The target was azurin, a small bacterial copper protein involved in electron transfer. Its site in this run was a largely nonpolar patch of loops, bordered by helices and several charged side chains. The binder was a nanobody, numbered here sequentially along the chain rather than by an antibody scheme.

Target sequence: MFLAITKSASAQGSIQKVIIKSNDGMRFDLDEIKVQSGATIELTLVHTGKRTKEEMGHNFVLLQKEVEVRSFAMSVLDEKENGYIPESKEEIISFTKVIAGGESTTITFEAPPKGIYNFLCSVPGHFGLMKGKFIVE

Starting nanobody: DVQLQASGGGSVQAGGSLRLSCVASQNISSIQILGWYRQVPGSQRERVALIYGDFTYYAGSVEGRFTISRDNAKNSIYLQMNNLKPEDSAVYYCRALDPGDYWGQGTQVTVSS

Predicted structure:
Amino acid sequence: MFLAITKSASAQGSIQKVIIKSNDGMRFDLDEIKVQSGATIELTLVHTGKRTKEEMGHNFVLLQKEVEVRSFAMSVLDEKENGYIPESKEEIISFTKVIAGGESTTITFEAPPKGIYNFLCSVPGHFGLMKGKFIVE
Amino acid sequence: DVQLQASGGGSVQAGGSLRLSCVASQNISSIQILGWYRQVPGSQRERVALIYGDFTYYAGSVEGRFTISRDNAKNSIYLQMNNLKPEDSAVYYCRALDPGDYWGQGTQVTVSS
């Protein structure tokens, strides 16, 4: 009589992969990202350009609900040494480092509650063209 | 690189006015972010006023009394300071940002009661 021992597979959480591109034209390729509530988000920022971090660096910053893009962008103008991210993370859900042309970076975070959130590049001068909506449905 | 030279500081009685000037070493017409900061000894620099593209910002403590402006033809940034108070005493620094991050040497403002 065989006693079969099977290992239980761990339940895997829902993973949603998002790719957002940025370039030497100071643009994201998306102004809207839609994700499902309850998902774990794996977001990759790609810089498709050739310019250096100092010339045309980009990051991705996802803001807490109701945080205004302009007010946030102005608040971090003095944060060059922190990659234009404030020391207090109260207004941020997730963020990448600043990357140069030809680089990529990946962040992983839990989808925030259902709703609409702002994202931007927080590098000085970029948010006017580099912003969008992150929609959790 | 942009070099910035600030001037126009000095001593003035409370209620008085001063106009700070900051001359850039090269054309500033394409610079999106220009500003004035101030610092008292032992404190961090405080943002006073910014031009950010089409928008202007003022710290709450100076709004209505200070005016930032630019004159691209003269490669200059100005801070008109009216109704000065003793708490406005500081070293004032001009800043140009985008693409690089450049600071002037500073000019002292002293307001006596």

In the starting model, nanobody I33 (CDR1), Y52 (CDR2) and L97 (CDR3) gathered around the target loop containing P124, G125 and F127. F55 and Y57 of CDR2 lay against the target's helical R70 and M74, respectively, while framework residues Y37 and R47 joined R95 of CDR3 in polar contacts with target D78.

Every structure and outcome below came from a prediction, and none from an assay. Substitutions always refer to the nanobody, and each variant was built on the running best and compared with it.

## Variant 1: R95S and L97W

R95S with L97W gave a predicted loss. In CDR3, R95 had formed a salt bridge with target D78 and a hydrogen bond to the backbone of L77, while L97 had rested on target P124. Serine is short and uncharged, and tryptophan needs much more room than leucine. The variant could not be placed reliably on azurin, and either substitution might have been responsible. The starting design remained the running best.

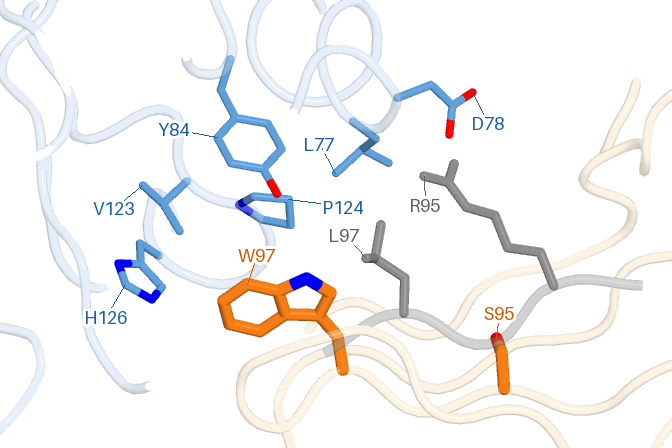
R95S and L97W near target L77, D78 and P124, with old side chains in gray, new ones in orange and target residues in blue. In every panel, a dashed line is a polar contact in that particular model; a bond that most other predictions lack is treated as absent in the text.

## Variant 2: Y52M and L97G

Y52M combined with L97G was strongly disfavored by the calculation. Y52 had lain against target G125 and F127 and hydrogen-bonded to the G125 backbone. Methionine has neither its ring nor its hydroxyl, and glycine at 97 removed the side chain that had covered target P124. Stripping both from one loop plausibly explained why no dependable binding mode emerged. Neither was kept.

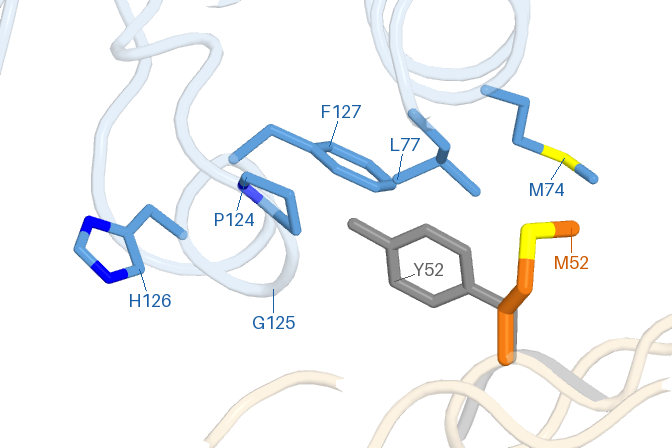
Y52M, with the variant overlaid on the earlier design's pose, near target P124, G125 and F127.

## Variant 3: R95L

R95L alone underperformed in silico and was dropped. Leucine could replace neither the arginine's salt bridge to target D78 nor its hydrogen bond to the L77 backbone, and the modelled placement became uncertain. This suggested that a purely nonpolar side chain was a poor partner for the aspartate.

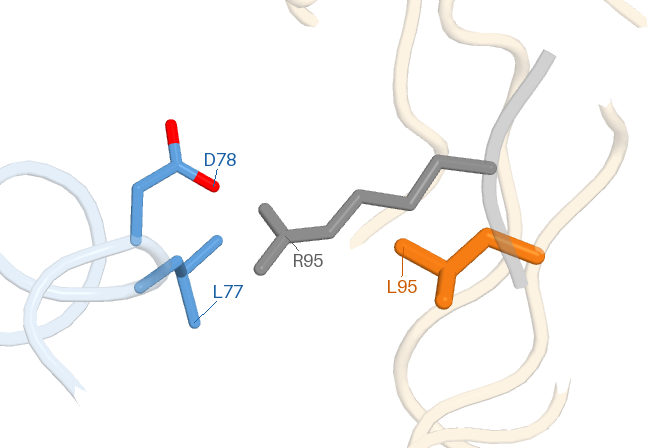
R95L beside target L77 and D78.

## Variant 4: L97Q and P99M

L97Q with P99M produced a predicted gain. Glutamine at 97 retained the leucine's contact with target P124, added packing against L77 and hydrogen-bonded to the L77 backbone. Further along CDR3, P99 had only grazed target E54, whereas the longer, flexible methionine reached E54, E55 and V123.

These additions apparently outweighed the loss of the Y37 hydrogen bond and the R47 salt bridge to target D78. The credit could not be divided between the substitutions, and both entered the new running best.

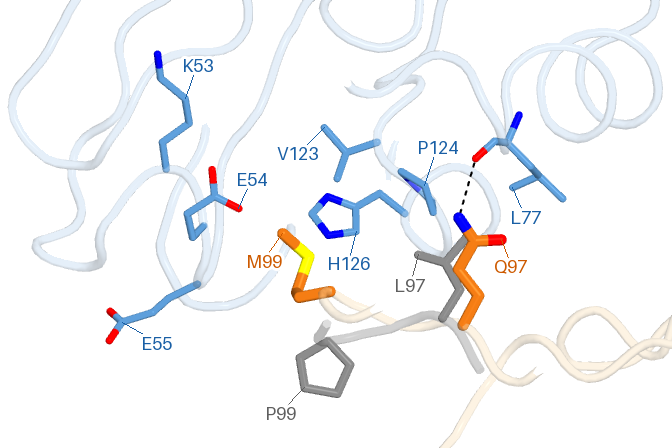
L97Q and P99M with target E54, E55, L77, V123 and P124.

## Variant 5: L50D

L50D caused a large predicted loss and was discarded. L50 in CDR2 had packed against target M74, and with aspartate there the model found no convincing arrangement of the complex. Burying a carboxylate against a methionine costs it its water without supplying a countercharge, which was a likely reason.

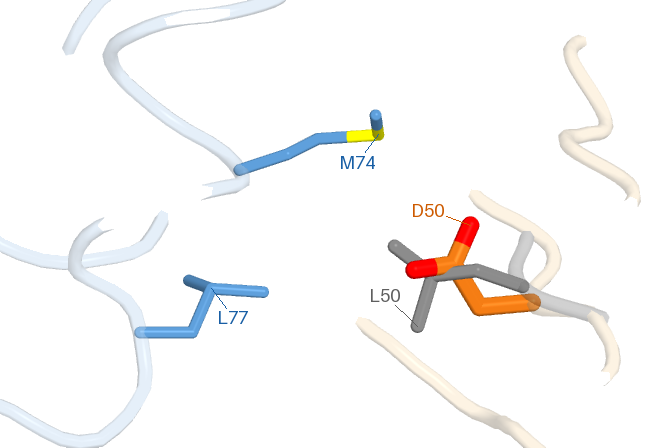
L50D, with the variant superimposed on the earlier design's pose, beside target M74 and L77.

## Variant 6: F55V

The calculation disfavored F55V. The phenylalanine in CDR2 had spanned target R70 and M74, but valine made no persistent contact with azurin, and nanobody L50 lost its hold on M74 too. Valine probably lacked the reach to cover this helix, despite being hydrophobic. F55 stayed.

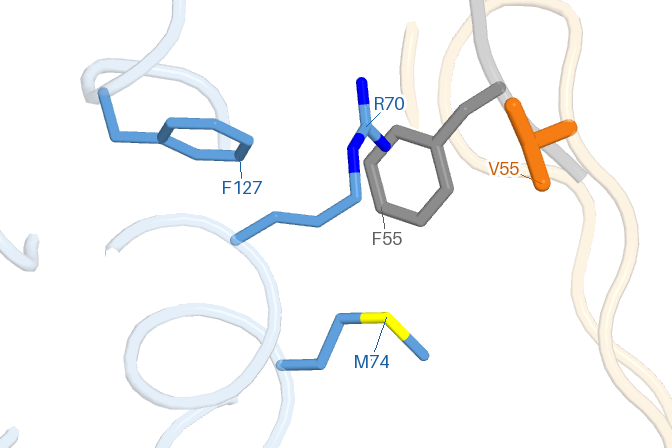
F55V near target R70, M74 and F127.

## Variant 7: R95F

With R95F, the predicted loss was large. The salt bridge to target D78 was no longer possible, and the nanobody had no trustworthy position on the target. An aromatic ring supplied bulk but no positive charge, so size alone seemed insufficient here. The arginine was retained.

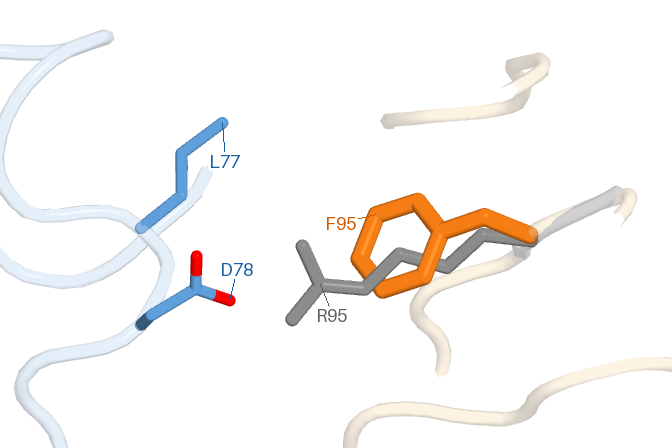
R95F, with the variant laid over the earlier design's pose, next to target L77 and D78.

## Variant 8: F55M and Y57F

Together, F55M and Y57F underperformed in silico. Methionine at 55 still touched target R70 but gave up M74, while phenylalanine at 57 kept the tyrosine's contact with M74 and added R70. Both helix residues thus remained covered, and the contacts did not readily explain the loss. Neither substitution was carried forward.

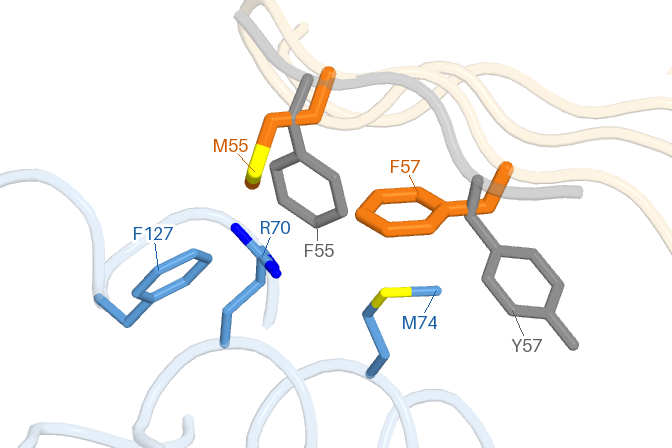
F55M and Y57F with target R70, M74 and F127.

## Variant 9: I33L and R95Y

I33L paired with R95Y was heavily disfavored by the calculation, and the pair was set aside. I33 in CDR1 had nestled against target L77, P124 and G125, and R95 had paired with D78. No reliable complex was obtained in which to inspect the replacements. Removing the charge was the likelier cause, given the earlier single substitutions at 95, but this variant could not reveal the leucine's own effect.

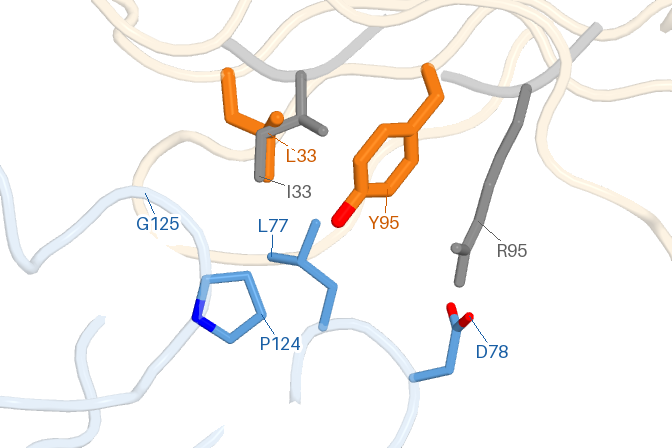
I33L and R95Y near target L77, D78, P124 and G125.

## Variant 10: F55Q and D98F

F55Q with D98F left the prediction essentially unchanged. Glutamine at 55 only brushed target R70, where phenylalanine had packed against R70 and M74. In CDR3, D98 had scarcely reached target P124, and its replacement settled against M26.

Nanobody Y37 and R47 regained their polar contacts with target D78. However, R47 and Y52 lost their hydrogen bonds to the backbones of M74 and G125, respectively, and L50 came off M74. Gains and losses may have cancelled, and the running best stayed as it was.

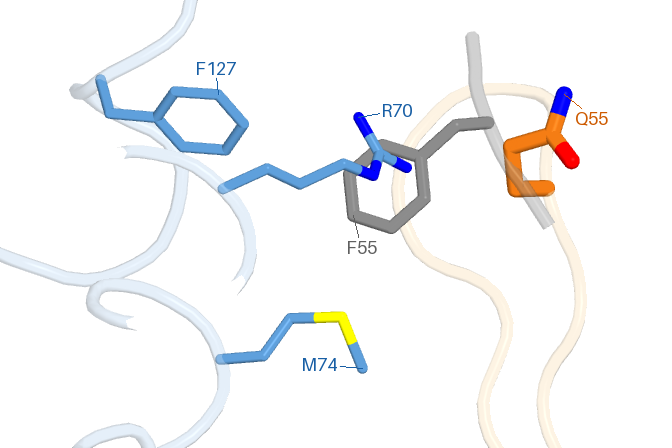
F55Q beside target R70, M74 and F127.

## Variant 11: F55Y and R95Y

A large predicted loss followed from F55Y and R95Y. Tyrosine at 55 preserved the ring that had lain on target R70 and M74, adding only a hydroxyl, whereas tyrosine at 95 removed the charge facing D78. The placement was too uncertain to read new contacts. The missing arginine was again the main suspect, leaving F55Y unresolved, and neither was adopted.

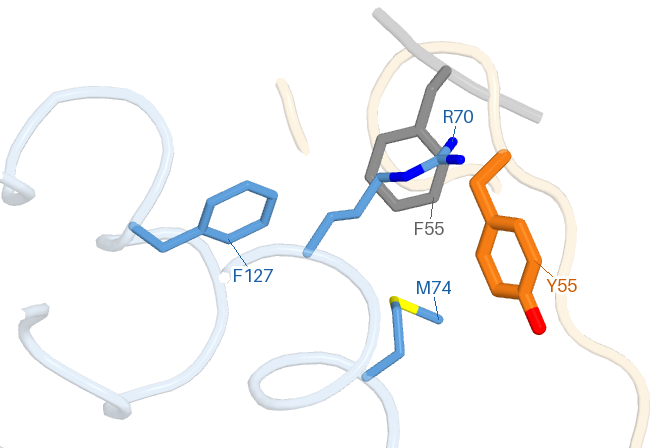
F55Y near target R70, M74 and F127.

## Variant 12: Y52L and R95S

Y52L with R95S underperformed badly in silico and was rejected. In the running best, Y52 had touched target M74, L77, G125 and F127 and hydrogen-bonded to the G125 backbone. Leucine offered less surface and no hydroxyl, while serine at 95 could not form a salt bridge with target D78. The model failed to settle on a binding mode, and the tyrosine's share of the loss could not be separated out.

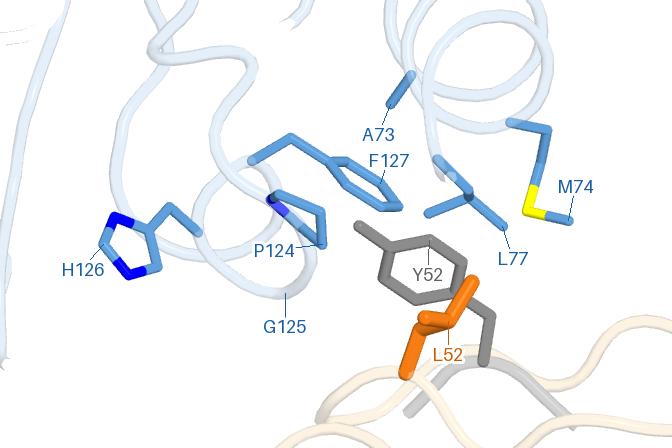
Y52L with target M74, L77, G125 and F127.

## Variant 13: G100R

G100R was favored by the calculation and became part of the running best. The CDR3 glycine had made no lasting contact, whereas arginine packed against target E54. A positive side chain plausibly suited this acidic spot, although no salt bridge was modelled.

Nanobody Q32 also gained contacts with target M26 and G125, and M99 reached K53. Meanwhile, R47 lost its hydrogen bond to the M74 backbone and Q97 stopped packing on L77. Some of the benefit may therefore have come from a shift across the interface.

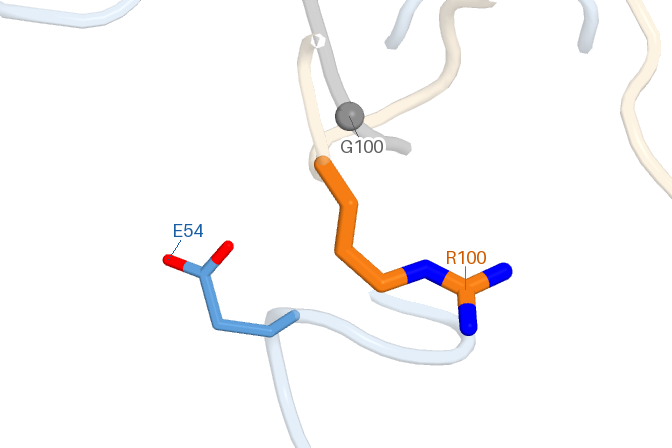
G100R next to target E54.

## Variant 14: I33L and L34V

I33L with L34V outperformed the running best in silico, and both were carried forward. Leucine at 33 kept the isoleucine's contacts with target L77, P124 and G125 and extended to F127. Position 34 had no consistent target contact before or after, so any effect there was presumably indirect.

Nanobody Q32 picked up target H126, R47 recovered its hydrogen bond to the M74 backbone, and Y52 reached G128. In exchange, Y52 lost L77 and its hydrogen bond to G125, and F55 left R70. A closer fit around the target loop was a reasonable explanation, though neither substitution was isolated.

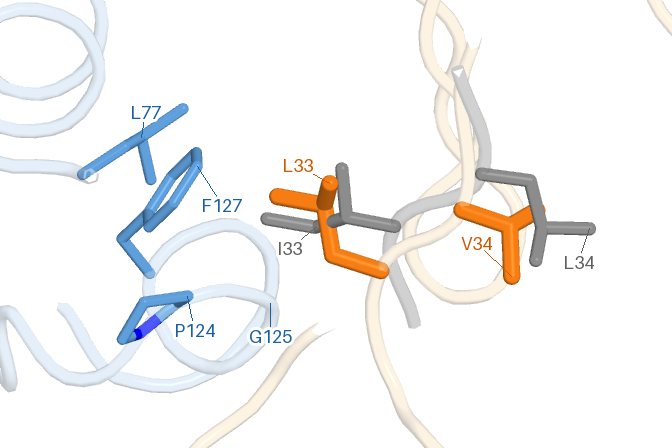
I33L and L34V with target L77, P124, G125 and F127.

## Variant 15: R95D

The calculation strongly disfavored R95D, so R95 stayed. The substitution put a negative charge where arginine had formed its salt bridge with target D78, and no credible docked arrangement remained. Repulsion probably compounded the problem, although neutral replacements had also fared poorly, pointing to the lost charge pair as the common cause.

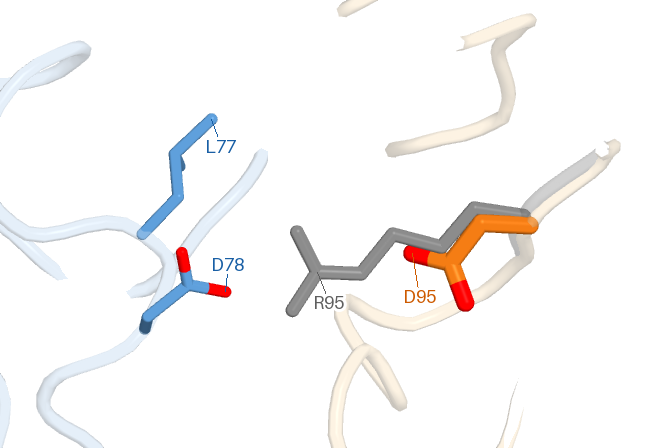
R95D, with the variant overlaid on the earlier design's pose, beside target L77 and D78.

## Variant 16: L33V

L33V made no appreciable difference in silico. The smaller valine touched only target P124, giving up L77, G125 and F127. Nanobody Q32 also lost M26 and H126, and L50 lost M74. However, Y52 regained L77 and its hydrogen bond to the G125 backbone, and F55 returned to R70. The neighbors seemed able to compensate for a smaller side chain at 33. The running best kept its leucine.

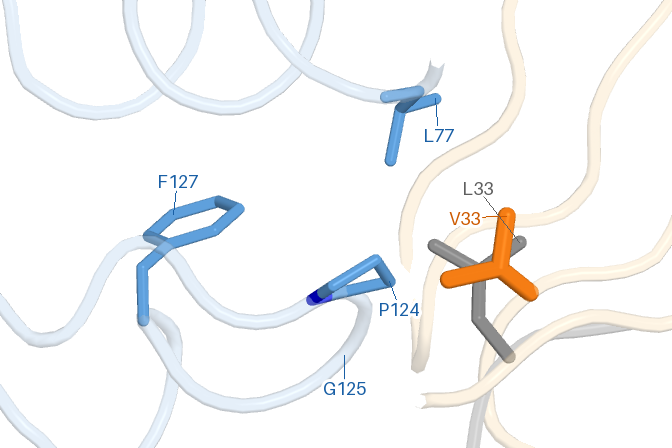
L33V near target L77, P124, G125 and F127.

## What the predictions favored for this target

The overall best was variant 14, which carried I33L, L34V, L97Q, P99M and G100R. It showed a large predicted gain over the start, and its interface was modelled with confidence.

Final nanobody: DVQLQASGGGSVQAGGSLRLSCVASQNISSIQLVGWYRQVPGSQRERVALIYGDFTYYAGSVEGRFTISRDNAKNSIYLQMNNLKPEDSAVYYCRAQDMRDYWGQGTQVTVSS

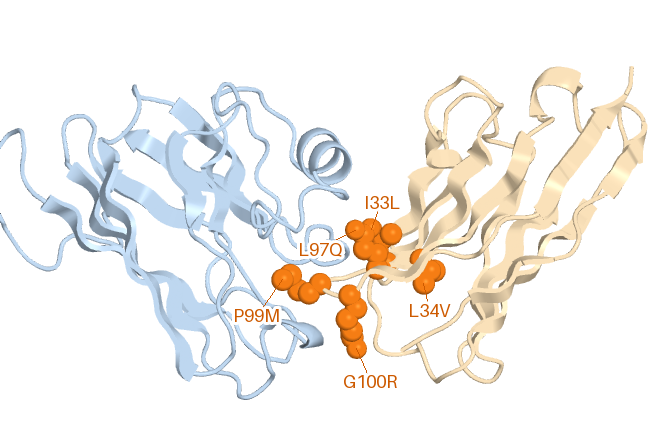
The whole final complex, with azurin in pale blue, the nanobody in pale orange and side chains that differ from the start as orange spheres.

The clearest preference was for arginine at nanobody position 95, facing target D78. Every variant that replaced it was disfavored, including the single substitutions to leucine, phenylalanine and aspartate. Nanobody D101 also ended up near D78, a possible source of repulsion that was never tested.

Around target M74, the predictions favored nonpolar coverage from L50, Y52 and Y57, with R47 hydrogen-bonding to the backbone. Phenylalanine at 55, finally resting on target G128, did better than valine, although glutamine was tolerated alongside D98F. The target loop from P124 to G128 was covered by Q32, Y52 and an aliphatic residue at 33, where leucine and valine performed similarly. Y52 looked worth keeping, but was only ever replaced in combination.

In CDR3, the calculation favored the pairing of Q97, which hydrogen-bonded to the target L77 backbone, with M99, whose long side chain finally reached K53, E54, Y84, V98 and V123. Arginine at 100 was also favored, although its contact with E54 did not persist in the final model. Overall, the predictions favored broad packing around a preserved charge pair, and argued against removing the positive charge at 95, placing an acid at 50, or shortening 55 to valine.